# Reading a Nanobody Interface, One Replacement at a Time

The surface covered here has two characters. Part of it is greasy, built from strand residues with aromatic and aliphatic side chains. Around that lies a strongly positive region, rich in lysine and arginine. A good binder has to satisfy both.

The target is RNA 2',3'-cyclic phosphodiesterase from Evansella, and the binder is a nanobody, a single antibody domain that makes contact through three loops. All structures and binding outcomes below come from computation; nothing was measured at the bench.

Target sequence: MASSHFFIGISVPENVNSYLVELQEQLSLENYYKKITFAEDFHITLLFLGDWGKEGDRESLWSALADRLAEEKPFKLALDRTGIFGSKNKPRVFWAGISGEQALSQIQELTSSKAEEYSFHREKRPYRPHITLAKSYNTDEDFSEGTGTTLNNMEWLVEEVILYEVRPGKKPMYKPVSKIQFSG

Starting binder sequence: QVQLVESGGGSVQAGGSLRLSCAASGNDVDFDLYGWFRQAPGKEREGVAALTWYDDATYYADSVKGRFTVSLDNAKNTVYLQMNSLKPEDTALYYCAATDEEVTSGPLRPSKYYYWGQGTQVTVSA

Backbone model:
């Protein structure tokens, strides 16, 4: 593989991180899934860029985003409930859901709209914010424990967005390479 | 290491059908996104079809919509492209691609894909 891949996302604070690790353990997700999200890799994805554009194009997008997002205020998010993608019996992805998502959805739209000005192709699909806890279902046993569970009402303040580089095979797999602070 | 191996290419007359297969092997081959791409001589590689496995959504280029179908056999880690009503302009080298990221935007763009196969030739005679 000759090129690096990137995405724009939001990290979680240490207390949320610790709670999610405990949840992974309490639900014994490693008994059901091949891929358990590494603790330092918890995040909410805003936009997956891939190896899109030359390095200079990505730098120009990031600078334009910094200019546009500098006017935005920090906003609160909270854990909501667990959810799944895929079949009810053997869900492909198990995730923690997010409440307070209107501000998050607005930031995602701003990010996507700006990227489109820099030739990023986007599709008109609803944004579904989540934090992936595990994926790649890997057992004959059905999984229903923990699905749809209300999570502890943990709030945090989102003050920045992060440009991540994907590092396949590494732990942590996602390396923060730049940040944009909200003005607030 | 991840390998993607395409098969099922060949020559067919216009109006015919072919089914391409892409078998994934190696560690962690349970990908979130699979794609089919094609490249005709002198042209850029273009997206043909994609499947976001985590939510079972499919995507097609306008030029193939209604004629091509992408599907996944999860037990075999094999993605398929059923190509019906083939036309001479479908002649190209067809590539399978995959990535283990929850891509929600632009799944037909080559830049979203981490792993690539070597391609299988499809030739459609007038």
């Amino acid at each position: 593989m000759a090129s690096s891949h990137f995405f724009i996302g939001i990290s979680v604070p240490e207390n949320v991180n610790s709670y999610l690790v405990e949840l992974q353990e309490q639900l014994s997700l490693e008994n059901y899934y091949k891929k358990i999200t590494f603790a330092e890799d918890f995040h909410i994805t805003l936009l997956f860029l891939g190896d899109w554009g030359k390095e200079g194009d990505r730098e120009s997008l990031w600078s334009a985003l910094a200019d546009r997002l500098a006017e935005e205020k920090p906003f609160k998010l909270a854990l909501d409930r667990t959810g799944i993608f895929g079949s009810k019996n053997k869900p492909r992805v198990f995730w923690a859901g997010i409440s307070g998502e209107q501000a998050l959805s607005q930031i995602q739209e701003l990010t996507s709209s700006k990227a489109e000005e820099y030739s990023f192709h986007r599709e008109k699909r609803p944004y579904r914010p989540h934090i992936t806890l595990a994926k790649s279902y890997n057992t004959d046993e059905d999984f229903s424990e923990g699905t749809g569970t209300t999570l502890n009402n943990m709030e945090w303040l989102v003050e920045e967005v992060i440009l991540y580089e994907v590092r396949p095979g590494k732990k942590p797999m996602y390396k923060p390479v730049s940040k944009i602070q909200f003005s607030g | 290491q991840v390998q993607l191996v395409e098969s099922g290419g060949g020559s067919v007359q216009a109006g015919g059908s072919l089914r391409l297969s892409c078998a994934a092997s190696g560690n962690d081959v349970d990908f979130d996104l699979y794609g089919w791409f094609r490249q005709a001589p002198g042209k850029e590689r273009e997206g043909v079809a994609a499947l976001t496995w985590y939510d079972d959504a499919t995507y097609y280029a306008d030029s193939v919509k209604g004629r091509f179908t992408v599907s996944l056999d999860n037990a075999k880690n094999t993605v398929y492209l059923q190509m019906n009503s083939l036309k001479p302009e479908d002649t190209a080298l067809y590539y399978c691609a995959a990535t283990d990221e929850e891509v929600t935007s632009g799944p037909l763009r080559p830049s979203k894909y981490y792993y690539w196969g070597q391609g299988t030739q499809v030739t459609v005679s007038a």

Numbering simply runs along each chain as shown, not by an antibody scheme. On the target, H5, F48, L49, F85 and F120 supply much of the greasy surface, while K35, K135, R92, R122 and R125 supply positive charge. In the starting binder, D32 in the first loop pairs with K135, D56 in the second with R92, and D100 in the third with K35 and K135. E101, also in the third loop, lies against F48 and Y174.

Each step tests replacements on the working design, the best version so far.

## Step 1: Y54F and A57F

Both positions are in the second loop. Y54 rests against the target's F85 and forms a backbone-to-backbone hydrogen bond with G86. A57 has no lasting contact with the target.

Introducing Y54F and A57F together is predicted to increase the binder's affinity for the target. Both replacements enter the working design. F54 keeps its place against F85, though the backbone bond to G86 is gone, and F57 now lies against R125. The added aromatic surface at 57 may help, but the pair was tested together, so neither change can claim the credit.

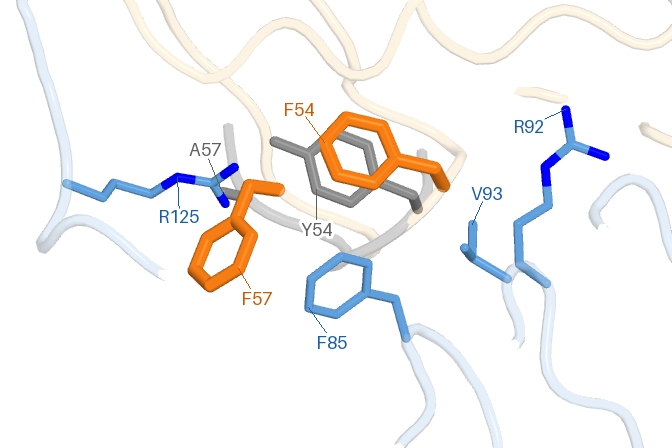
Y54F and A57F beside the target's F85, R92, V93 and R125, with the old side chains in gray, the new ones in orange and the target's residues in blue. Only one of the repeated predictions is pictured each time, with dashes for its possible hydrogen bonds; the discussion ignores those that don't recur across predictions.

## Step 2: K112M

K112, in the third loop, places a charged side chain against the target's F48 and L49, both nonpolar.

Once the K112M variant is adopted, the binder is expected to hold the target more tightly, and M112 becomes part of the working design. It touches the same two residues. A likely reason is that methionine suits this greasy patch without bringing a charge to it. The modelled pose also shifts, however: D32 now pairs with R125 instead of resting against K135, so some of the benefit may arise elsewhere.

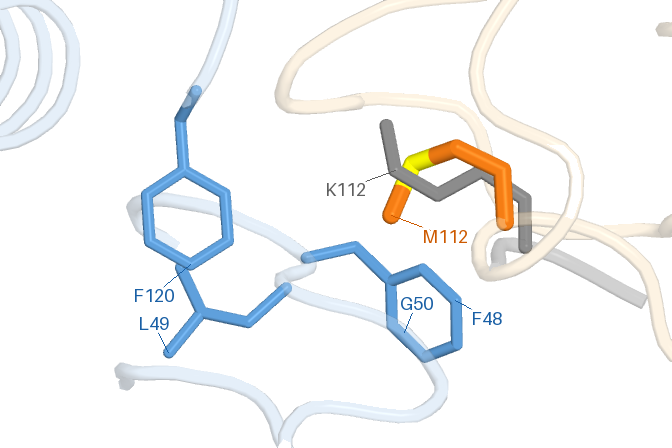
K112M beside the target's F48, L49, G50 and F120.

## Step 3: F31L and E102D

F31, in the first loop, only grazes R92. E102, in the third, forms a salt bridge with R92, and its backbone hydrogen-bonds to R125.

F31L with E102D is likely a serious setback: predicted binding falls far below that of the working design, which stays unchanged. L31 gains a backbone hydrogen bond to R92, while D102 hydrogen-bonds to H130 and no longer pairs with R92. Aspartate carries the same charge as glutamate on a shorter side chain, which may explain the lost pairing. The two replacements remain untangled, so the blame cannot be assigned.

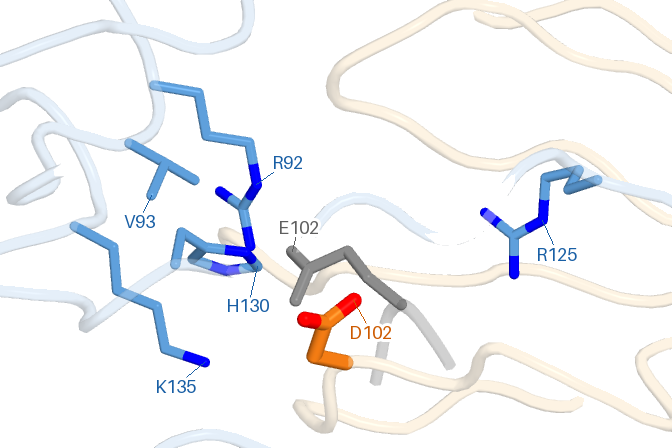
E102D beside the target's R92, V93, R125, H130 and K135.

## Step 4: F57S and S105D

F57 lies across K124, R125 and P126. S105, in the third loop, touches L47 and F120, shares backbone-to-backbone hydrogen bonds with F48 and H121, and has a side-chain bond to the backbone of F48.

If F57S and S105D are introduced, binding to the target is predicted to weaken, and neither is kept. S57 retains only a hydrogen bond to R125. D105 touches L47, F120 and R122, and bonds to the backbone of E123. Serine's small side chain gives up the broad contact made by phenylalanine, a plausible cost, although the pose moves as well and the pair is not separated.

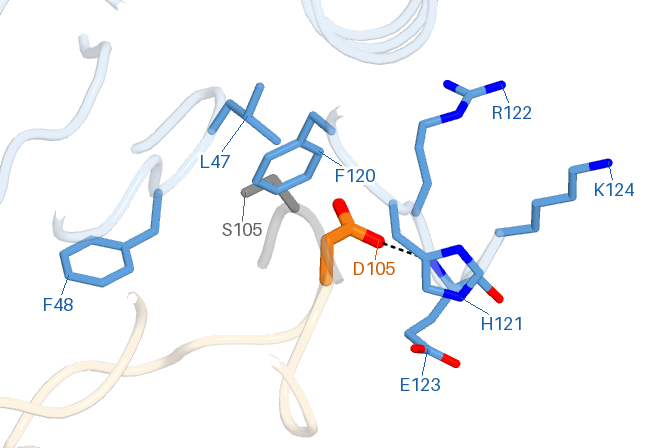
S105D beside the target's L47, F48, F120, H121, R122, E123 and K124.

## Step 5: F31E and M112F

This step returns to two positions already seen: F31, grazing R92, and M112, seated against F48 and L49.

Of the two, the working design and the F31E, M112F variant, the better predicted binder is the working design, by a wide margin. It therefore stands. E31 makes a backbone hydrogen bond to R92, and F112 reaches F48, L49, G50 and F120. That is more contact at 112, not less, so the listed contacts do not explain the size of the drop. Losses nearby, including a hydrogen bond from T104 to E123, may be part of it.

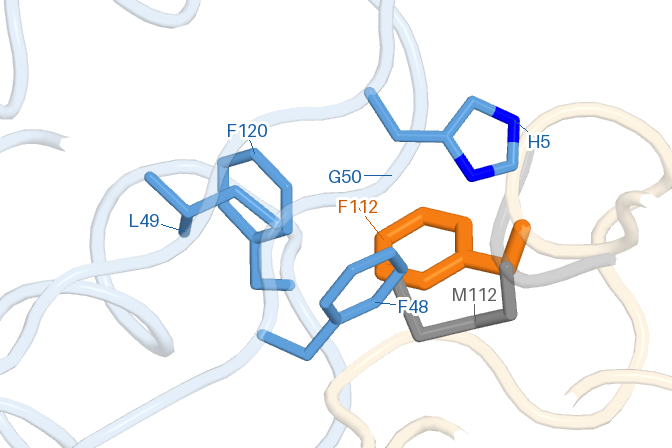
M112F beside the target's H5, F48, L49, G50 and F120.

## Step 6: F57V and V103Y

F57 again covers K124, R125 and P126. V103, in the third loop, sits against T45 and Y127 and pairs backbone-to-backbone with F48.

The predicted affinity of the F57V, V103Y variant for the target decreases, and the working design is retained. V57 makes no lasting contact. Y103 still meets T45 and Y127 and adds H130, but its backbone pairing with F48 is gone. Valine is probably too small to replace the phenylalanine surface at 57, though V103Y may share responsibility.

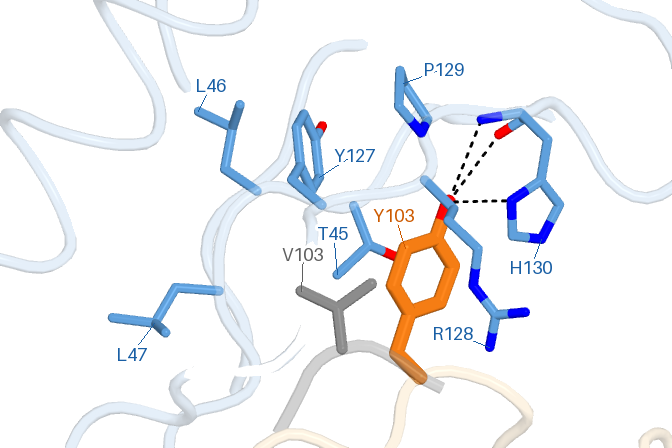
V103Y beside the target's T45, L46, L47, Y127, R128, P129 and H130.

## Step 7: D30S and F54M

D30, in the first loop, touches R92 and S136. F54 lies against G86 in the current pose.

D30S with F54M is likely a setback, by prediction, and the working design does not change. S30 stays against R92 and gains a backbone hydrogen bond to it, but loses S136. M54 moves onto F85. Serine offers less side-chain surface than aspartate, which may loosen this edge; the effect of M54 cannot be read separately.

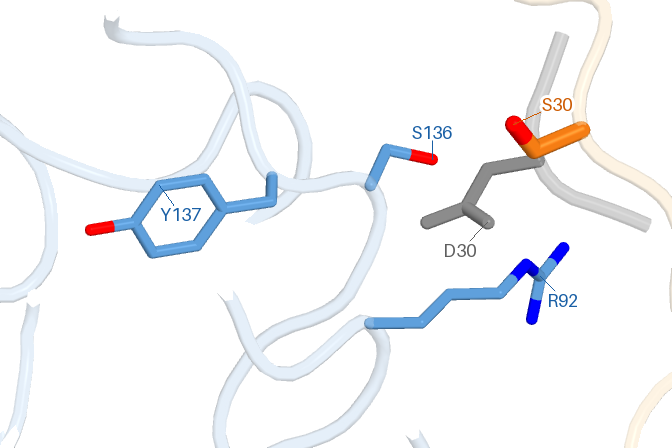
D30S beside the target's R92, S136 and Y137.

## Step 8: D30Y and S105D

D30 starts from the same contacts with R92 and S136. S105 again holds L47, F120 and the backbones of F48 and H121.

Introducing D30Y and S105D together is predicted to increase affinity for the target, and both join the working design. Y30 rests against K135 and S136, with a backbone hydrogen bond to K35. D105 touches F120 and R122 and bonds to the backbone of E123. A negative side chain near positive R122 is a reasonable match. S105D also appeared in step 4 beside F57S, with the opposite result, so its partner matters, and its own share is unknown.

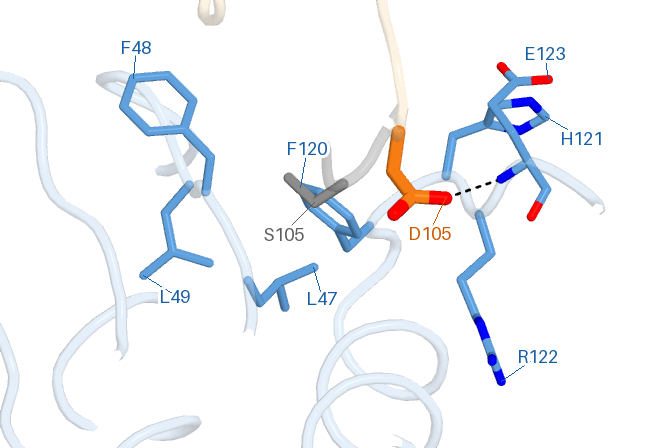
S105D beside the target's L47, F48, L49, F120, H121, R122 and E123.

## Step 9: Y30W and P107A

Y30 has the contacts just described. P107, in the third loop, lies against E123.

Once the Y30W, P107A variant is adopted, the binder is predicted to bind more loosely, so the working design is kept. W30 repeats every contact of Y30, whereas A107 has no lasting contact. The lost surface over E123 is the more visible change, but a cost from tryptophan cannot be excluded.

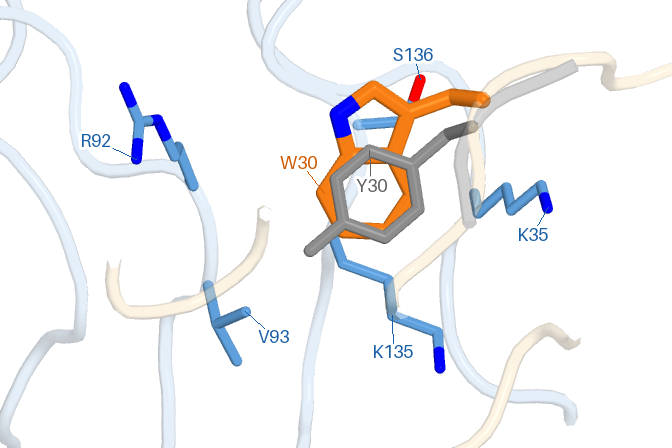
Y30W beside the target's K35, R92, V93, K135 and S136.

## Step 10: S111G

S111, in the third loop, pairs backbone-to-backbone with D51 and touches D51 and W52.

If S111G is introduced into the binder, predicted binding stays about the same, and S111 remains. G111 keeps the backbone pairing and loses the side-chain contact. The serine side chain therefore seems to contribute little.

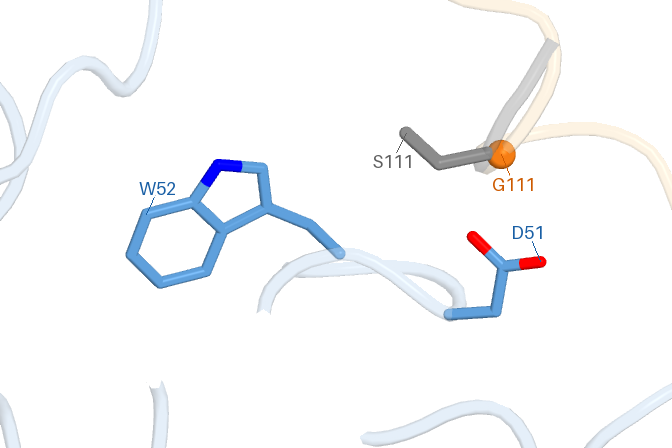
S111G beside the target's D51 and W52.

## Step 11: S111R

The same serine is now exchanged for a long, positively charged residue.

Of the working design and the S111R variant, neither is the better predicted binder, and the working design carries on. R111 keeps the backbone pairing and its contact with D51, but not W52. Opposite charges might be expected to help here, yet no salt bridge with D51 appears, which fits the flat result.

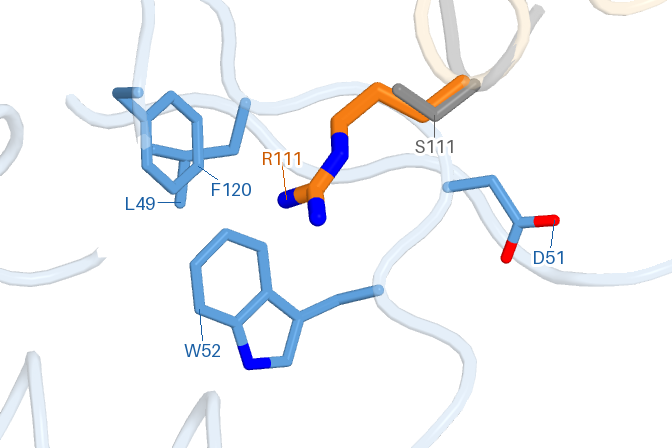
S111R beside the target's L49, D51, W52 and F120.

## Step 12: W53G and V103A

W53, in the second loop, lies against R92 and hydrogen-bonds to it through its backbone. V103 rests against F48.

The W53G, V103A variant's predicted affinity for the target decreases, leaving the working design in place. G53 keeps only the backbone bond, while A103 still touches F48. Both replacements trim side-chain surface, a likely cause, but the share of each is unresolved.

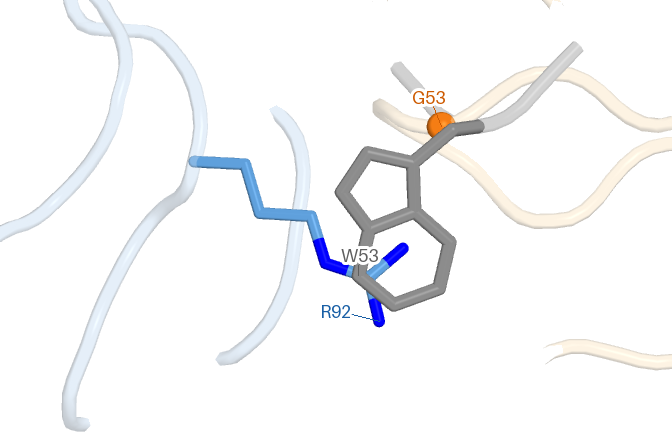
W53G beside the target's R92.

## Step 13: T52I and F54Y

T52, in the second loop, makes only glancing contact with R125. F54 now rests against F85.

T52I with F54Y is likely a setback in predicted binding, and neither replacement is kept. I52 settles against R125, and Y54 touches F85, R92 and V93 while regaining the backbone pairing with G86. These contacts look richer, so they do not explain the loss.

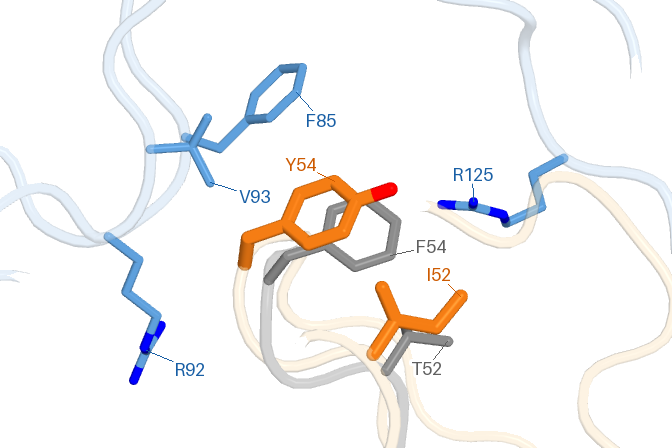
T52I and F54Y beside the target's F85, R92, V93 and R125.

## Step 14: D55T

D55, in the second loop, forms a salt bridge with R125.

Introducing D55T is predicted to decrease the binder's affinity for the target sharply, and D55 stays. T55 merely brushes R128. Threonine has no charge to offer R125, the likeliest reason for the drop. The neighboring salt bridge between D56 and R92 also disappears.

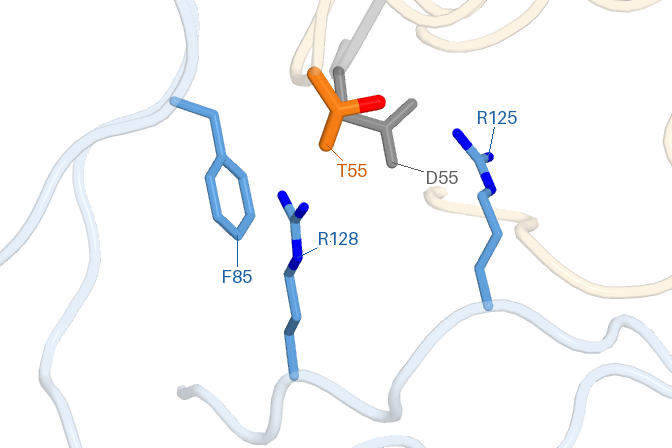
D55T beside the target's F85, R125 and R128.

## Step 15: W53N

W53 still has its surface contact and backbone hydrogen bond with R92.

The W53N variant's affinity for the target is maintained, according to the prediction, and the working design keeps W53. N53 retains the backbone bond and adds a further hydrogen bond to R92. That polar contact may make up for the lost aromatic surface.

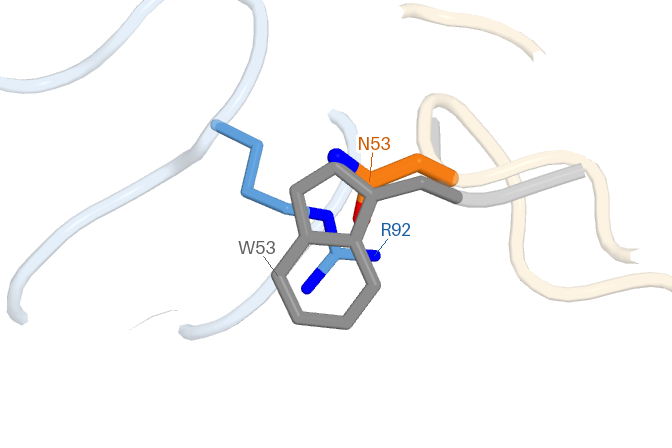
W53N beside the target's R92.

## Step 16: P107L

P107 lies against E123, as before.

P107L is likely a wash in predicted binding, so P107 remains. L107 still covers E123 and adds a backbone hydrogen bond to it. Keeping nonpolar surface there may be enough, while D105 now sits close to E123, a like charge that could offset any gain.

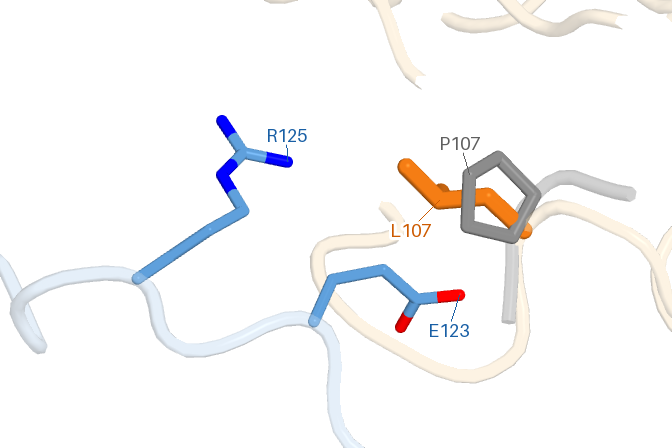
P107L beside the target's E123 and R125.

## The final design

The best design is the one reached in step 8. It carries D30Y, Y54F, A57F, S105D and K112M, and is predicted to bind far better than the starting binder.

Final binder sequence: QVQLVESGGGSVQAGGSLRLSCAASGNDVYFDLYGWFRQAPGKEREGVAALTWFDDFTYYADSVKGRFTVSLDNAKNTVYLQMNSLKPEDTALYYCAATDEEVTDGPLRPSMYYYWGQGTQVTVSA

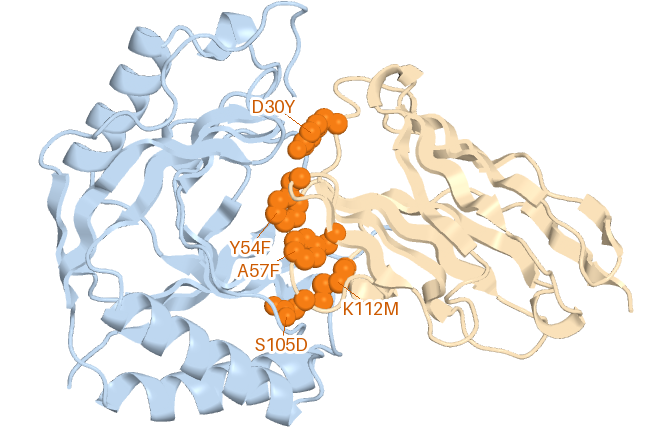
The whole final complex, with the target in pale blue, the binder in pale orange and the side chains that differ from the start as orange spheres.

## What this target wants from a binder

The predictions favor acids facing the target's positive residues. D55 is the clearest case: replacing it alone is very costly. D32, D56 and D100 also form salt bridges with lysine or arginine, but were never tested directly. Shortening E102 belongs to a poor pair, so caution is sensible there.

Against F48 and L49, the predictions favor an uncharged, flexible side chain at 112: methionine beats lysine on its own. Phenylalanine there fails only alongside F31E, so its fault is unproven. Changes at F31 occur in two very poor pairs, another reason for care.

In the second loop, phenylalanine is the best choice seen at 54 and 57. Small replacements at 57 lose contact and score worse in both pairs. At 30, tyrosine is favored over the alternatives tried, and at 105 aspartate works beside it, though all this evidence comes from pairs.

Some positions are forgiving. S111 accepts glycine or arginine, W53 accepts asparagine, and P107 accepts leucine. What to avoid is removing the acid at 55, stripping away surface at 57, and assuming that more contacts must mean tighter binding: steps 5 and 13 predict otherwise.